The target was the bacterial UPF0102 protein NCTC12388_03338.

Target sequence: MTQEKGRVAEEKALAYLTKQRLKLVMKNYHCRFGEIDLIMNDSNYLVFIEVRSRASNQFGGGISSVTYTKRQKILKTAGCFLLEHQKYNQFALRFDVVSIDGKSASISWIKDAFGTDY

Starting nanobody (VHH), numbered sequentially along the chain: QLQLVESGGGLVQPGGSLRLSCEASGFDLSKNLAGWYRQAPGKQRELVAEINSGGSTDMADSVKGRFTISRDNAKNTVYLQMNSLRPEDTAIYYCAALVRIPGGHSAYWGKGTPVTVSS

Predicted starting complex, target first:
């Protein structure tokens, strides 16, 4: 059930982002450091996407909704992907967050939500 | 232009030590994720060590306890101290950084510095 809710949120995010003209590269990529929900192409960007289901107060404390530890895992996991897929070495990279409200199913897409400057 | 330049590679006997240096120009290493990778002949490139902007480090299991990554912010340089070297450490060692750019990030790689461990 928890896995099915996570898959539903990822499918909604994928459908939404595809409507925004992003192209799917890979779903549910994993390596020894962690996992990335969606990897998509947005023009000149290779985009690593964390999909979240908002429960409450997700933006009440500020713009950062992904913990420091989670950000570090995503950054390391993206590094694994680039080692395995060297054709993307010349792409600009971006780390986005897609939040889906559990009540209304509304979608919030935060481009360039985090990076290496923490 | 953004560059990473490695130095310090060479020929060393088993059990010996080397210190690799990676100097960045055009960007500030202290604010970026940086690391060392290696590629042995006929093998895939693999992560050796990395250091993030906060100074936290991660080491490959195969080099843990023998290698140390560090950064000198004043010199804009990342180091790999390699001790107790073994023949299986023979590889080309590459520096890499994930650098902030407008609207995202970009990955940069050095040209590599060869390390040979043999009698």

Every structure here was modeled, so read each effect on binding as a prediction rather than a measurement.

The first step changed the binder's asparagine 52 to isoleucine in CDR2, and the variant scored below the starting design. A polar amide became a branched hydrocarbon, but neither design could be placed reliably on the target, so contacts could not explain the drop.

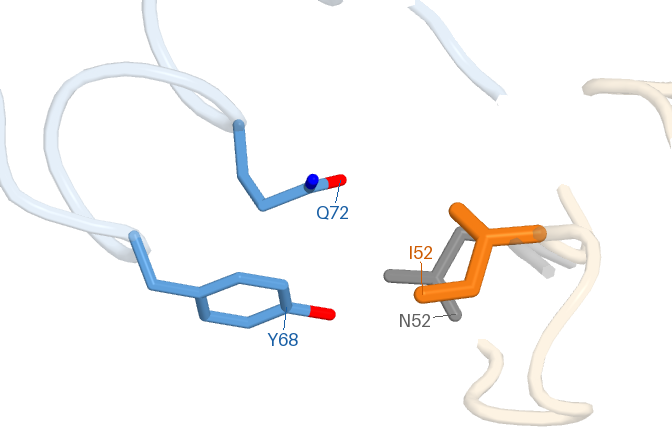
Asparagine 52 to isoleucine near target Tyr68 and Gln72, with the old side chain gray, the new one orange and target residues blue. Throughout, dashed lines are the polar contacts of just the one model drawn; the text counts only contacts that most of the models share.

Changing isoleucine 101 to methionine in the starting design's CDR3 also underperformed in silico. With this longer, more flexible side chain, the binding geometry remained uncertain, and the mutation was dropped.

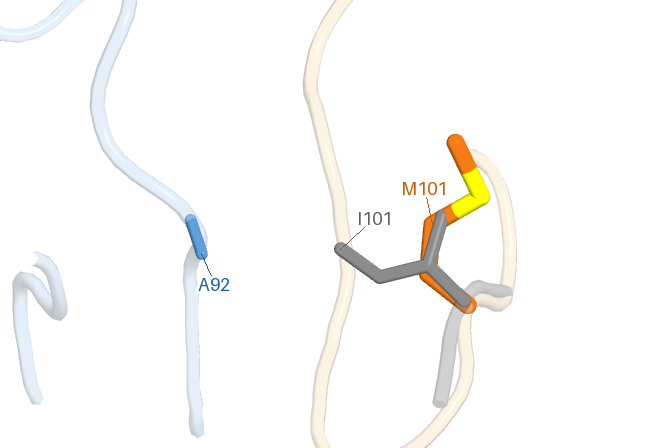
Isoleucine 101 to methionine, with target Ala92.

The next step combined aspartate 58 to methionine in CDR2 with arginine 100 to tyrosine in CDR3, and predicted affinity fell. The binder lost two charged side chains at once and still lacked a dependable pose, so neither mutation could be singled out.

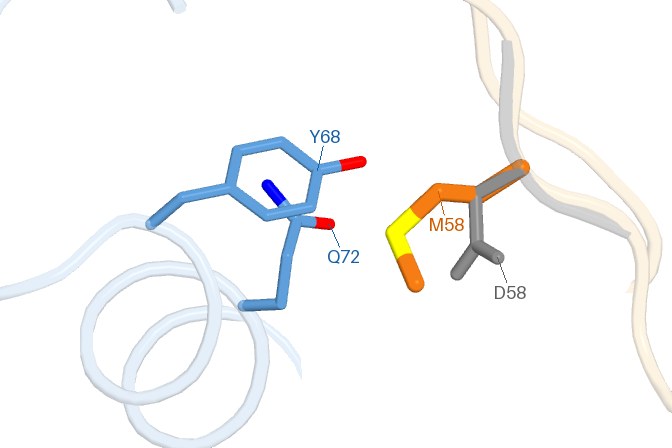
Aspartate 58 to methionine near target Tyr68 and Gln72, with the old binder laid onto the new pose.

Mutating serine 53 to valine in CDR2 was computed to be unfavorable. Valine removed a hydroxyl, although the models were too uncertain to show whether that group had a partner. The starting design remained the current lead.

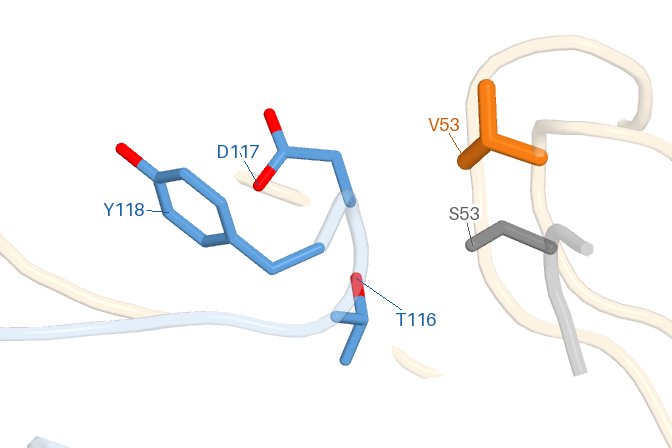
Serine 53 to valine, with target Thr116, Asp117 and Tyr118.

In CDR3, serine 106 to arginine outperformed the starting design in silico. The nanobody now adopted a credible pose, in which its Arg106 hydrogen-bonded to the backbone of target Gln90. Arginine's long side chain, tipped with hydrogen-bond donors, probably reached where serine could not. This variant became the current lead.

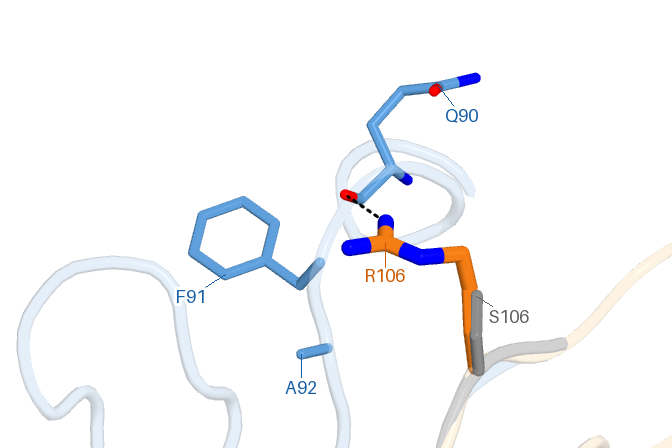
Serine 106 to arginine, with target Gln90, Phe91 and Ala92.

On that background, asparagine 52 to valine was inferior by the score. Binder Asn52 had rested against target Tyr118 and hydrogen-bonded to its backbone, whereas valine only grazed target Tyr68 and Gln72. New contacts elsewhere, including backbone hydrogen bonds from binder Lys31 and Gly103, apparently did not make up for the missing amide.

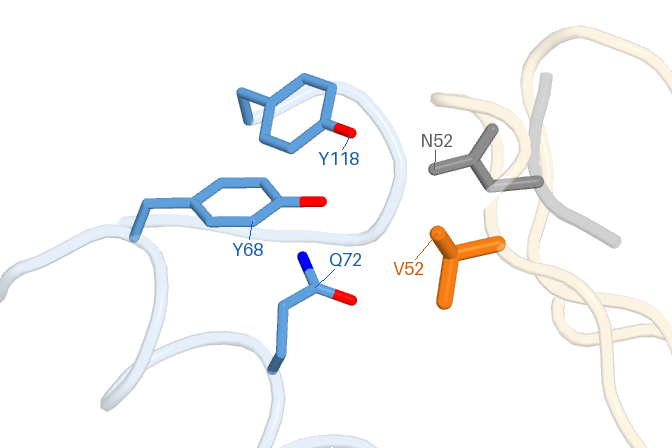
Asparagine 52 to valine, with target Tyr68, Gln72 and Tyr118.

With arginine 106 to valine, predicted affinity fell. The bond to the backbone of target Gln90 gave way to a faint contact with target Ala92, and binder Asn52 no longer lay against target Tyr118. This supported the idea that position 106 needed reach and a donor. Arg106 stayed.

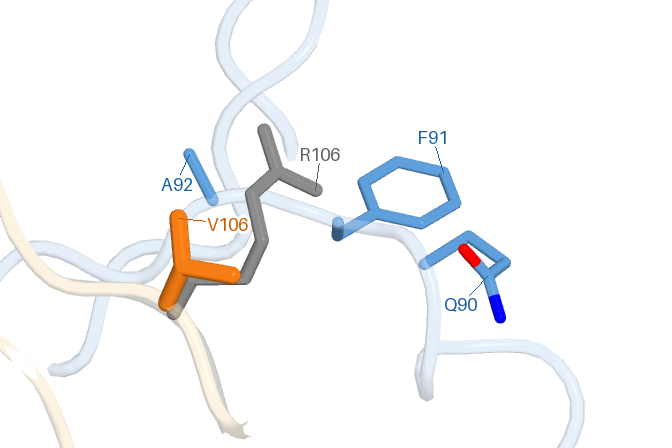
Arginine 106 to valine, with target Gln90, Phe91 and Ala92.

Changing leucine 98 to isoleucine in CDR3 scored far above the current lead and was carried forward. Leucine had contacted target Phe95 and Thr116, while isoleucine kept only Thr116, so local contacts did not explain the gain. Elsewhere, binder Leu33 moved from target Thr116 to Lys76, binder Asp58 met target Phe33, and the backbone of binder Gly103 bonded to target Tyr45. Binder Asn52 and Trp109 lost their packing against target Tyr118 and Leu83, respectively. Branching closer to the backbone may have seated the whole nanobody differently.

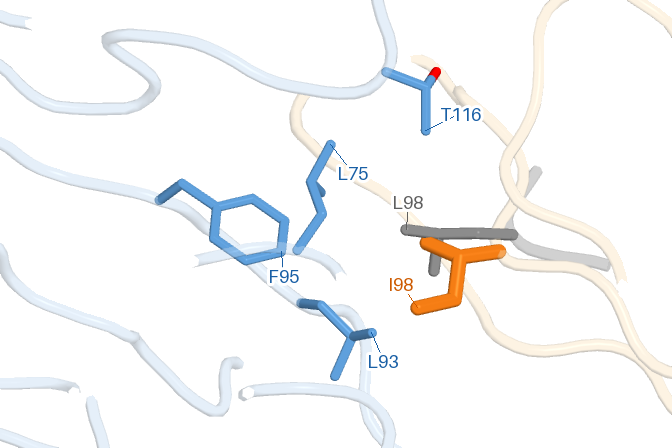
Leucine 98 to isoleucine, with target Leu75, Leu93, Phe95 and Thr116.

Asparagine 32 to serine in CDR1 and glutamate 50 to tryptophan in CDR2 came together, and predicted affinity rose. Binder Ser32 merely brushed target Thr116, to which asparagine had hydrogen-bonded. Binder Trp50 kept glutamate's contact with target Lys76 and added Phe33, plausibly because a broad ring could cover both an aromatic neighbor and lysine's hydrocarbon stem. Binder Arg45 and Asn52 also gained hydrogen bonds to target Gln86 and Tyr68, respectively. Both mutations entered the current lead, their separate contributions unknown.

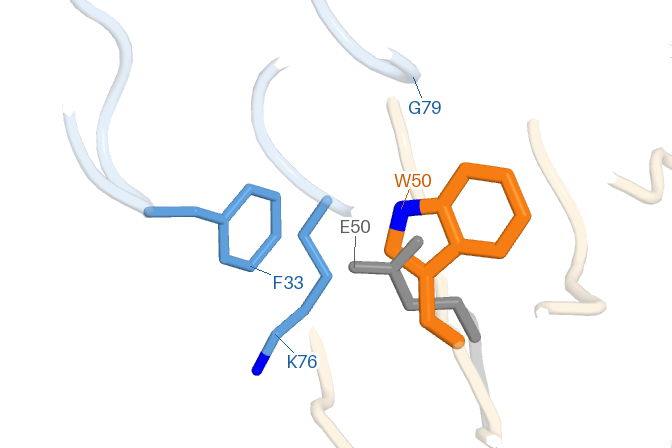
Glutamate 50 to tryptophan, with target Phe33, Lys76 and Gly79.

Pairing aspartate 58 to tyrosine with histidine 105 to methionine in CDR3 was computed to be strongly unfavorable. Binder Tyr58 stayed against target Phe33 and bonded to Arg32, but gave up aspartate's salt bridge to target Lys76. Binder Met105 preserved the backbone pairing with target Leu93 and the surrounding packing, yet lacked histidine's hydrogen bonds to target Thr116. Binder Arg45 and Trp50 also let go of target Gln86 and Phe33, respectively. Either mutation, or both, could have been responsible.

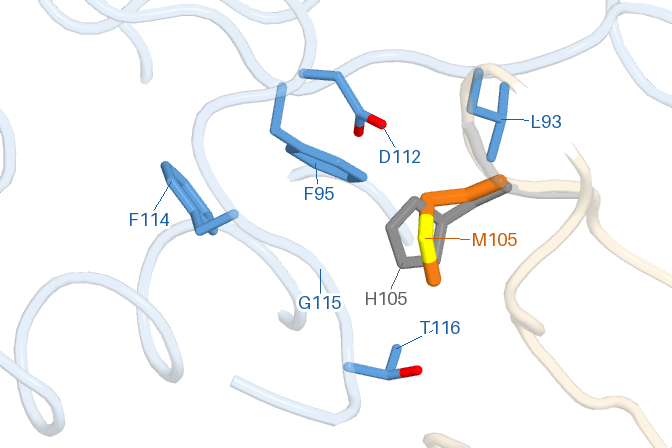
Histidine 105 to methionine, with target Leu93, Phe95, Gly115 and Thr116.

A step joining leucine 33 to valine in CDR1 with asparagine 52 to aspartate underperformed in silico. The shorter binder Val33 touched target Thr116 instead of Leu75 and Lys76. Binder Asp52 kept the hydrogen bond to target Tyr68 but lost the one to Gln72, and binder Trp50 parted from target Phe33. Reduced nonpolar packing may have contributed, though the two mutations were not separated.

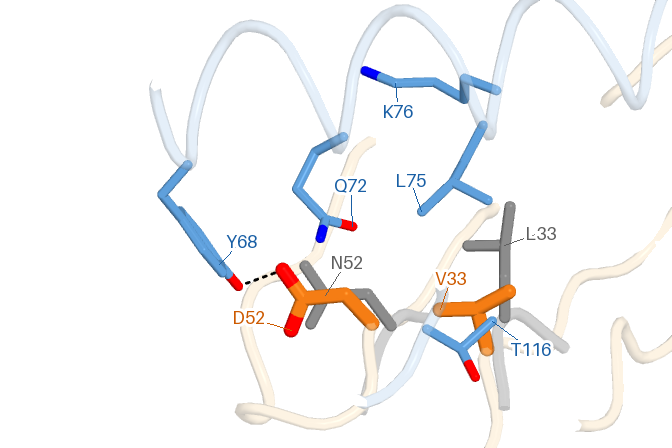
Leucine 33 to valine and asparagine 52 to aspartate, with target Tyr68, Gln72, Leu75, Lys76 and Thr116.

Histidine 105 to tryptophan scored about level with the current lead and was not adopted. Tryptophan retained the backbone bond to target Leu93 and lay against target Leu75, Leu93 and Phe95. Histidine's bonds to target Thr116 vanished, as did the contacts that binder Lys31, Ser53 and Ile98 had made there. Added hydrophobic packing and a new backbone bond from binder Met59 to target Arg32 may have balanced those losses.

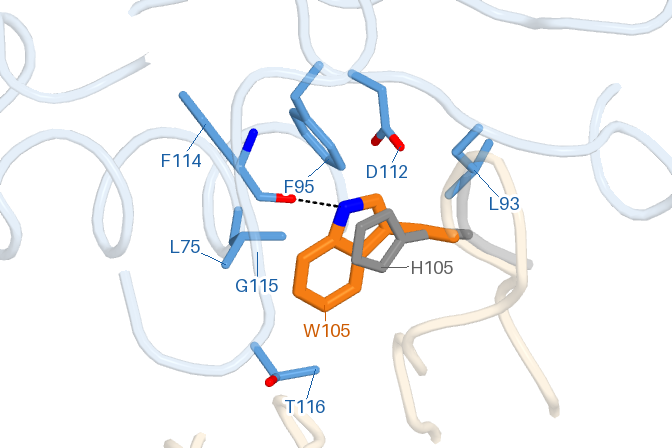
Histidine 105 to tryptophan, with target Leu75, Leu93, Phe95 and Thr116.

After isoleucine 98 to histidine, predicted affinity fell sharply. Both side chains contacted target Thr116, but binder Lys31, Leu33 and Arg45 lost interactions with target Thr116, Lys76 and Gln86, respectively. Gains such as a salt bridge from binder Glu46 to target Arg32 did not compensate. As with leucine, the shape of this side chain seemed to influence the wider interface.

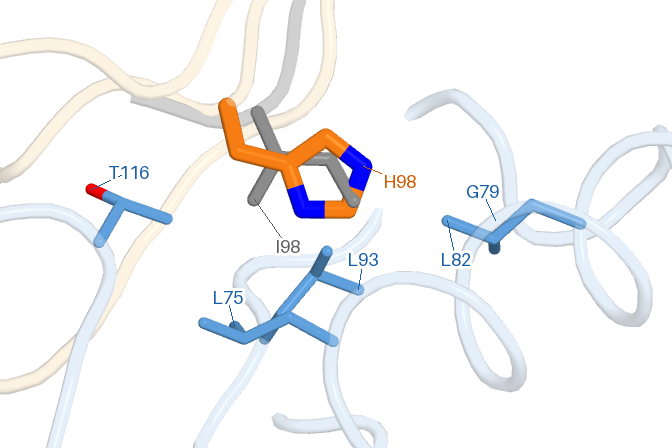
Isoleucine 98 to histidine, with target Leu75, Gly79, Leu82, Leu93 and Thr116.

Lengthening asparagine 52 to glutamine left predicted affinity essentially unchanged. Glutamine still leaned on target Gln72 but hydrogen-bonded to neither it nor Tyr68. Meanwhile, binder Trp50 reached target Gly79, and binder Asp61 formed a salt bridge with target Arg32. The lost bonds therefore appeared dispensable or replaceable. The current lead kept Asn52.

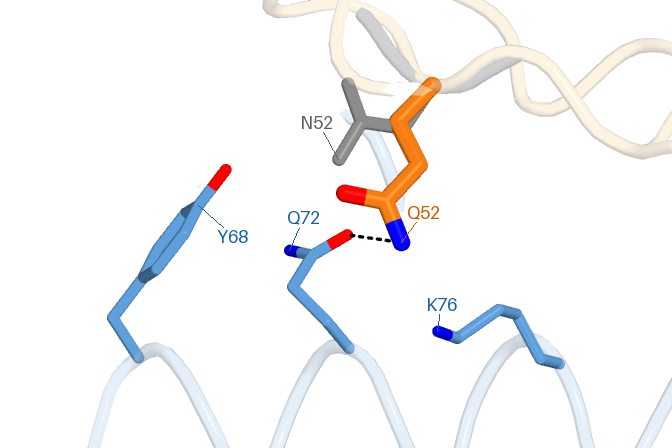
Asparagine 52 to glutamine, with target Tyr68, Gln72 and Lys76.

Proline 102 to phenylalanine in CDR3 was computed to be roughly neutral. Proline had only skimmed target Tyr45, and phenylalanine found no lasting partner, suggesting that this position contributed little to the interface. Proline was retained.

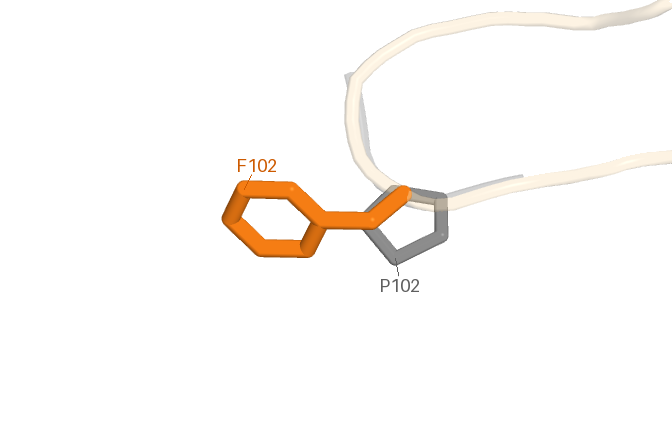
Proline 102 to phenylalanine, with no target residue close enough to be drawn.

Mutating histidine 105 to tyrosine proved inferior by the score. Tyrosine maintained the packing and the bonds to the backbones of target Leu93 and Thr116, but lost histidine's additional bond to Thr116. Binder Arg100 also lost its salt bridge to target Asp117, while binder Leu33 and Trp50 slipped off target Lys76 and Phe33. Since tryptophan had been tolerated without bonding to Thr116, these wider losses may have mattered more.

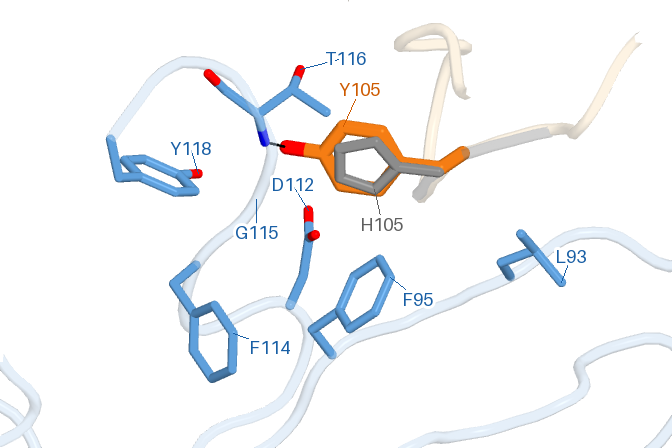
Histidine 105 to tyrosine, with target Leu93, Phe95, Gly115 and Thr116.

The variant carrying serine 32 to tyrosine scored far below the current lead. Serine had lightly touched target Thr116, whereas tyrosine made no stable contact. Binder Lys31 and Ser53 lost their hydrogen bonds to target Thr116, and binder Asn52 lost its bond to target Gln72, although binder Met59 gained one to target Arg32. The bulky ring probably displaced the neighboring loops.

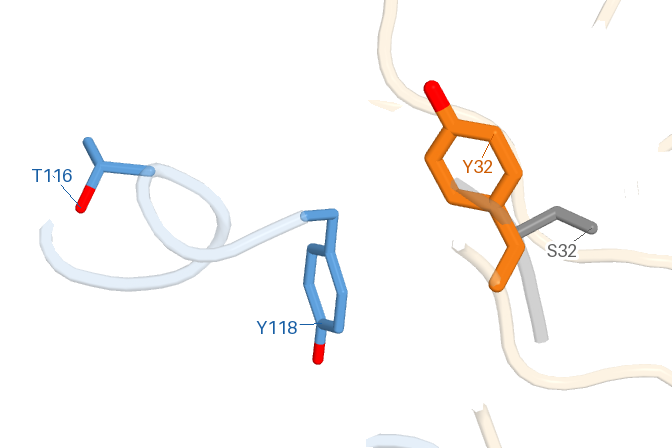
Serine 32 to tyrosine, with target Thr116 and Tyr118.

Combining tryptophan 50 to leucine with arginine 106 to proline underperformed by a wide margin in silico. Binder Trp50 had covered target Phe33 and Lys76, and binder Arg106 had bonded to target Gln90; without them, the nanobody could no longer be positioned reliably. Leucine offered less surface and proline no hydrogen-bond donor, so either could have contributed.

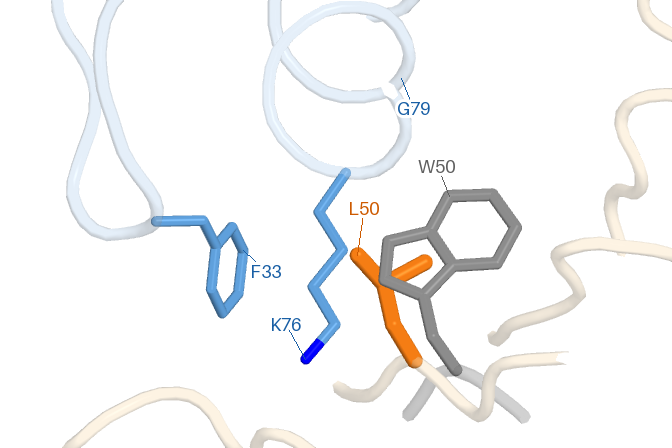
Tryptophan 50 to leucine, with target Phe33, Lys76 and Gly79.

The best design overall carried serine 106 to arginine, leucine 98 to isoleucine, asparagine 32 to serine and glutamate 50 to tryptophan. It scored far above the start, and its interface was predicted with confidence.

Final sequence: QLQLVESGGGLVQPGGSLRLSCEASGFDLSKSLAGWYRQAPGKQRELVAWINSGGSTDMADSVKGRFTISRDNAKNTVYLQMNSLRPEDTAIYYCAAIVRIPGGHRAYWGKGTPVTVSS

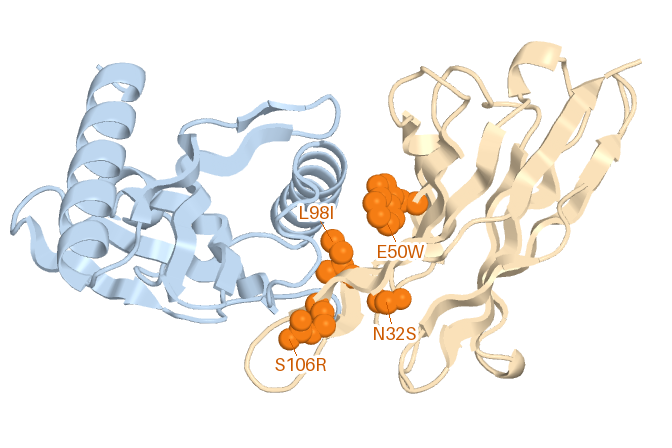
The whole final complex, with the target pale blue, the binder pale orange and side chains that differ from the start as orange spheres.

For this target, the predictions most clearly favored two CDR3 residues: a compact, branched Ile98 against target Thr116, and a long donor, Arg106, reaching the backbone of target Gln90. Between them, binder His105 paired with the strand at target Leu93 and bonded to Thr116, with tryptophan a comparable alternative. Binder Arg100 supplied a positive charge for target Asp112 and Asp117.

Around target Phe33 and the helix bearing Lys76, the favored binder offered aromatic Trp50, nonpolar Leu33 and acidic Asp58, although each was varied only in paired mutations. A neutral amide suited binder position 52, and a small serine at 32 appeared to leave room for binder Lys31 and Ser53 to bond to target Thr116. The binder's framework residues Tyr37, Leu47 and Trp109, never varied, covered target Leu82 and Leu83.

The predictions argued against leucine or histidine at binder position 98, valine at 106, branched hydrocarbons at 52 or 53, and tyrosine at 32 or 105, while an aromatic ring at 102 brought no computed benefit.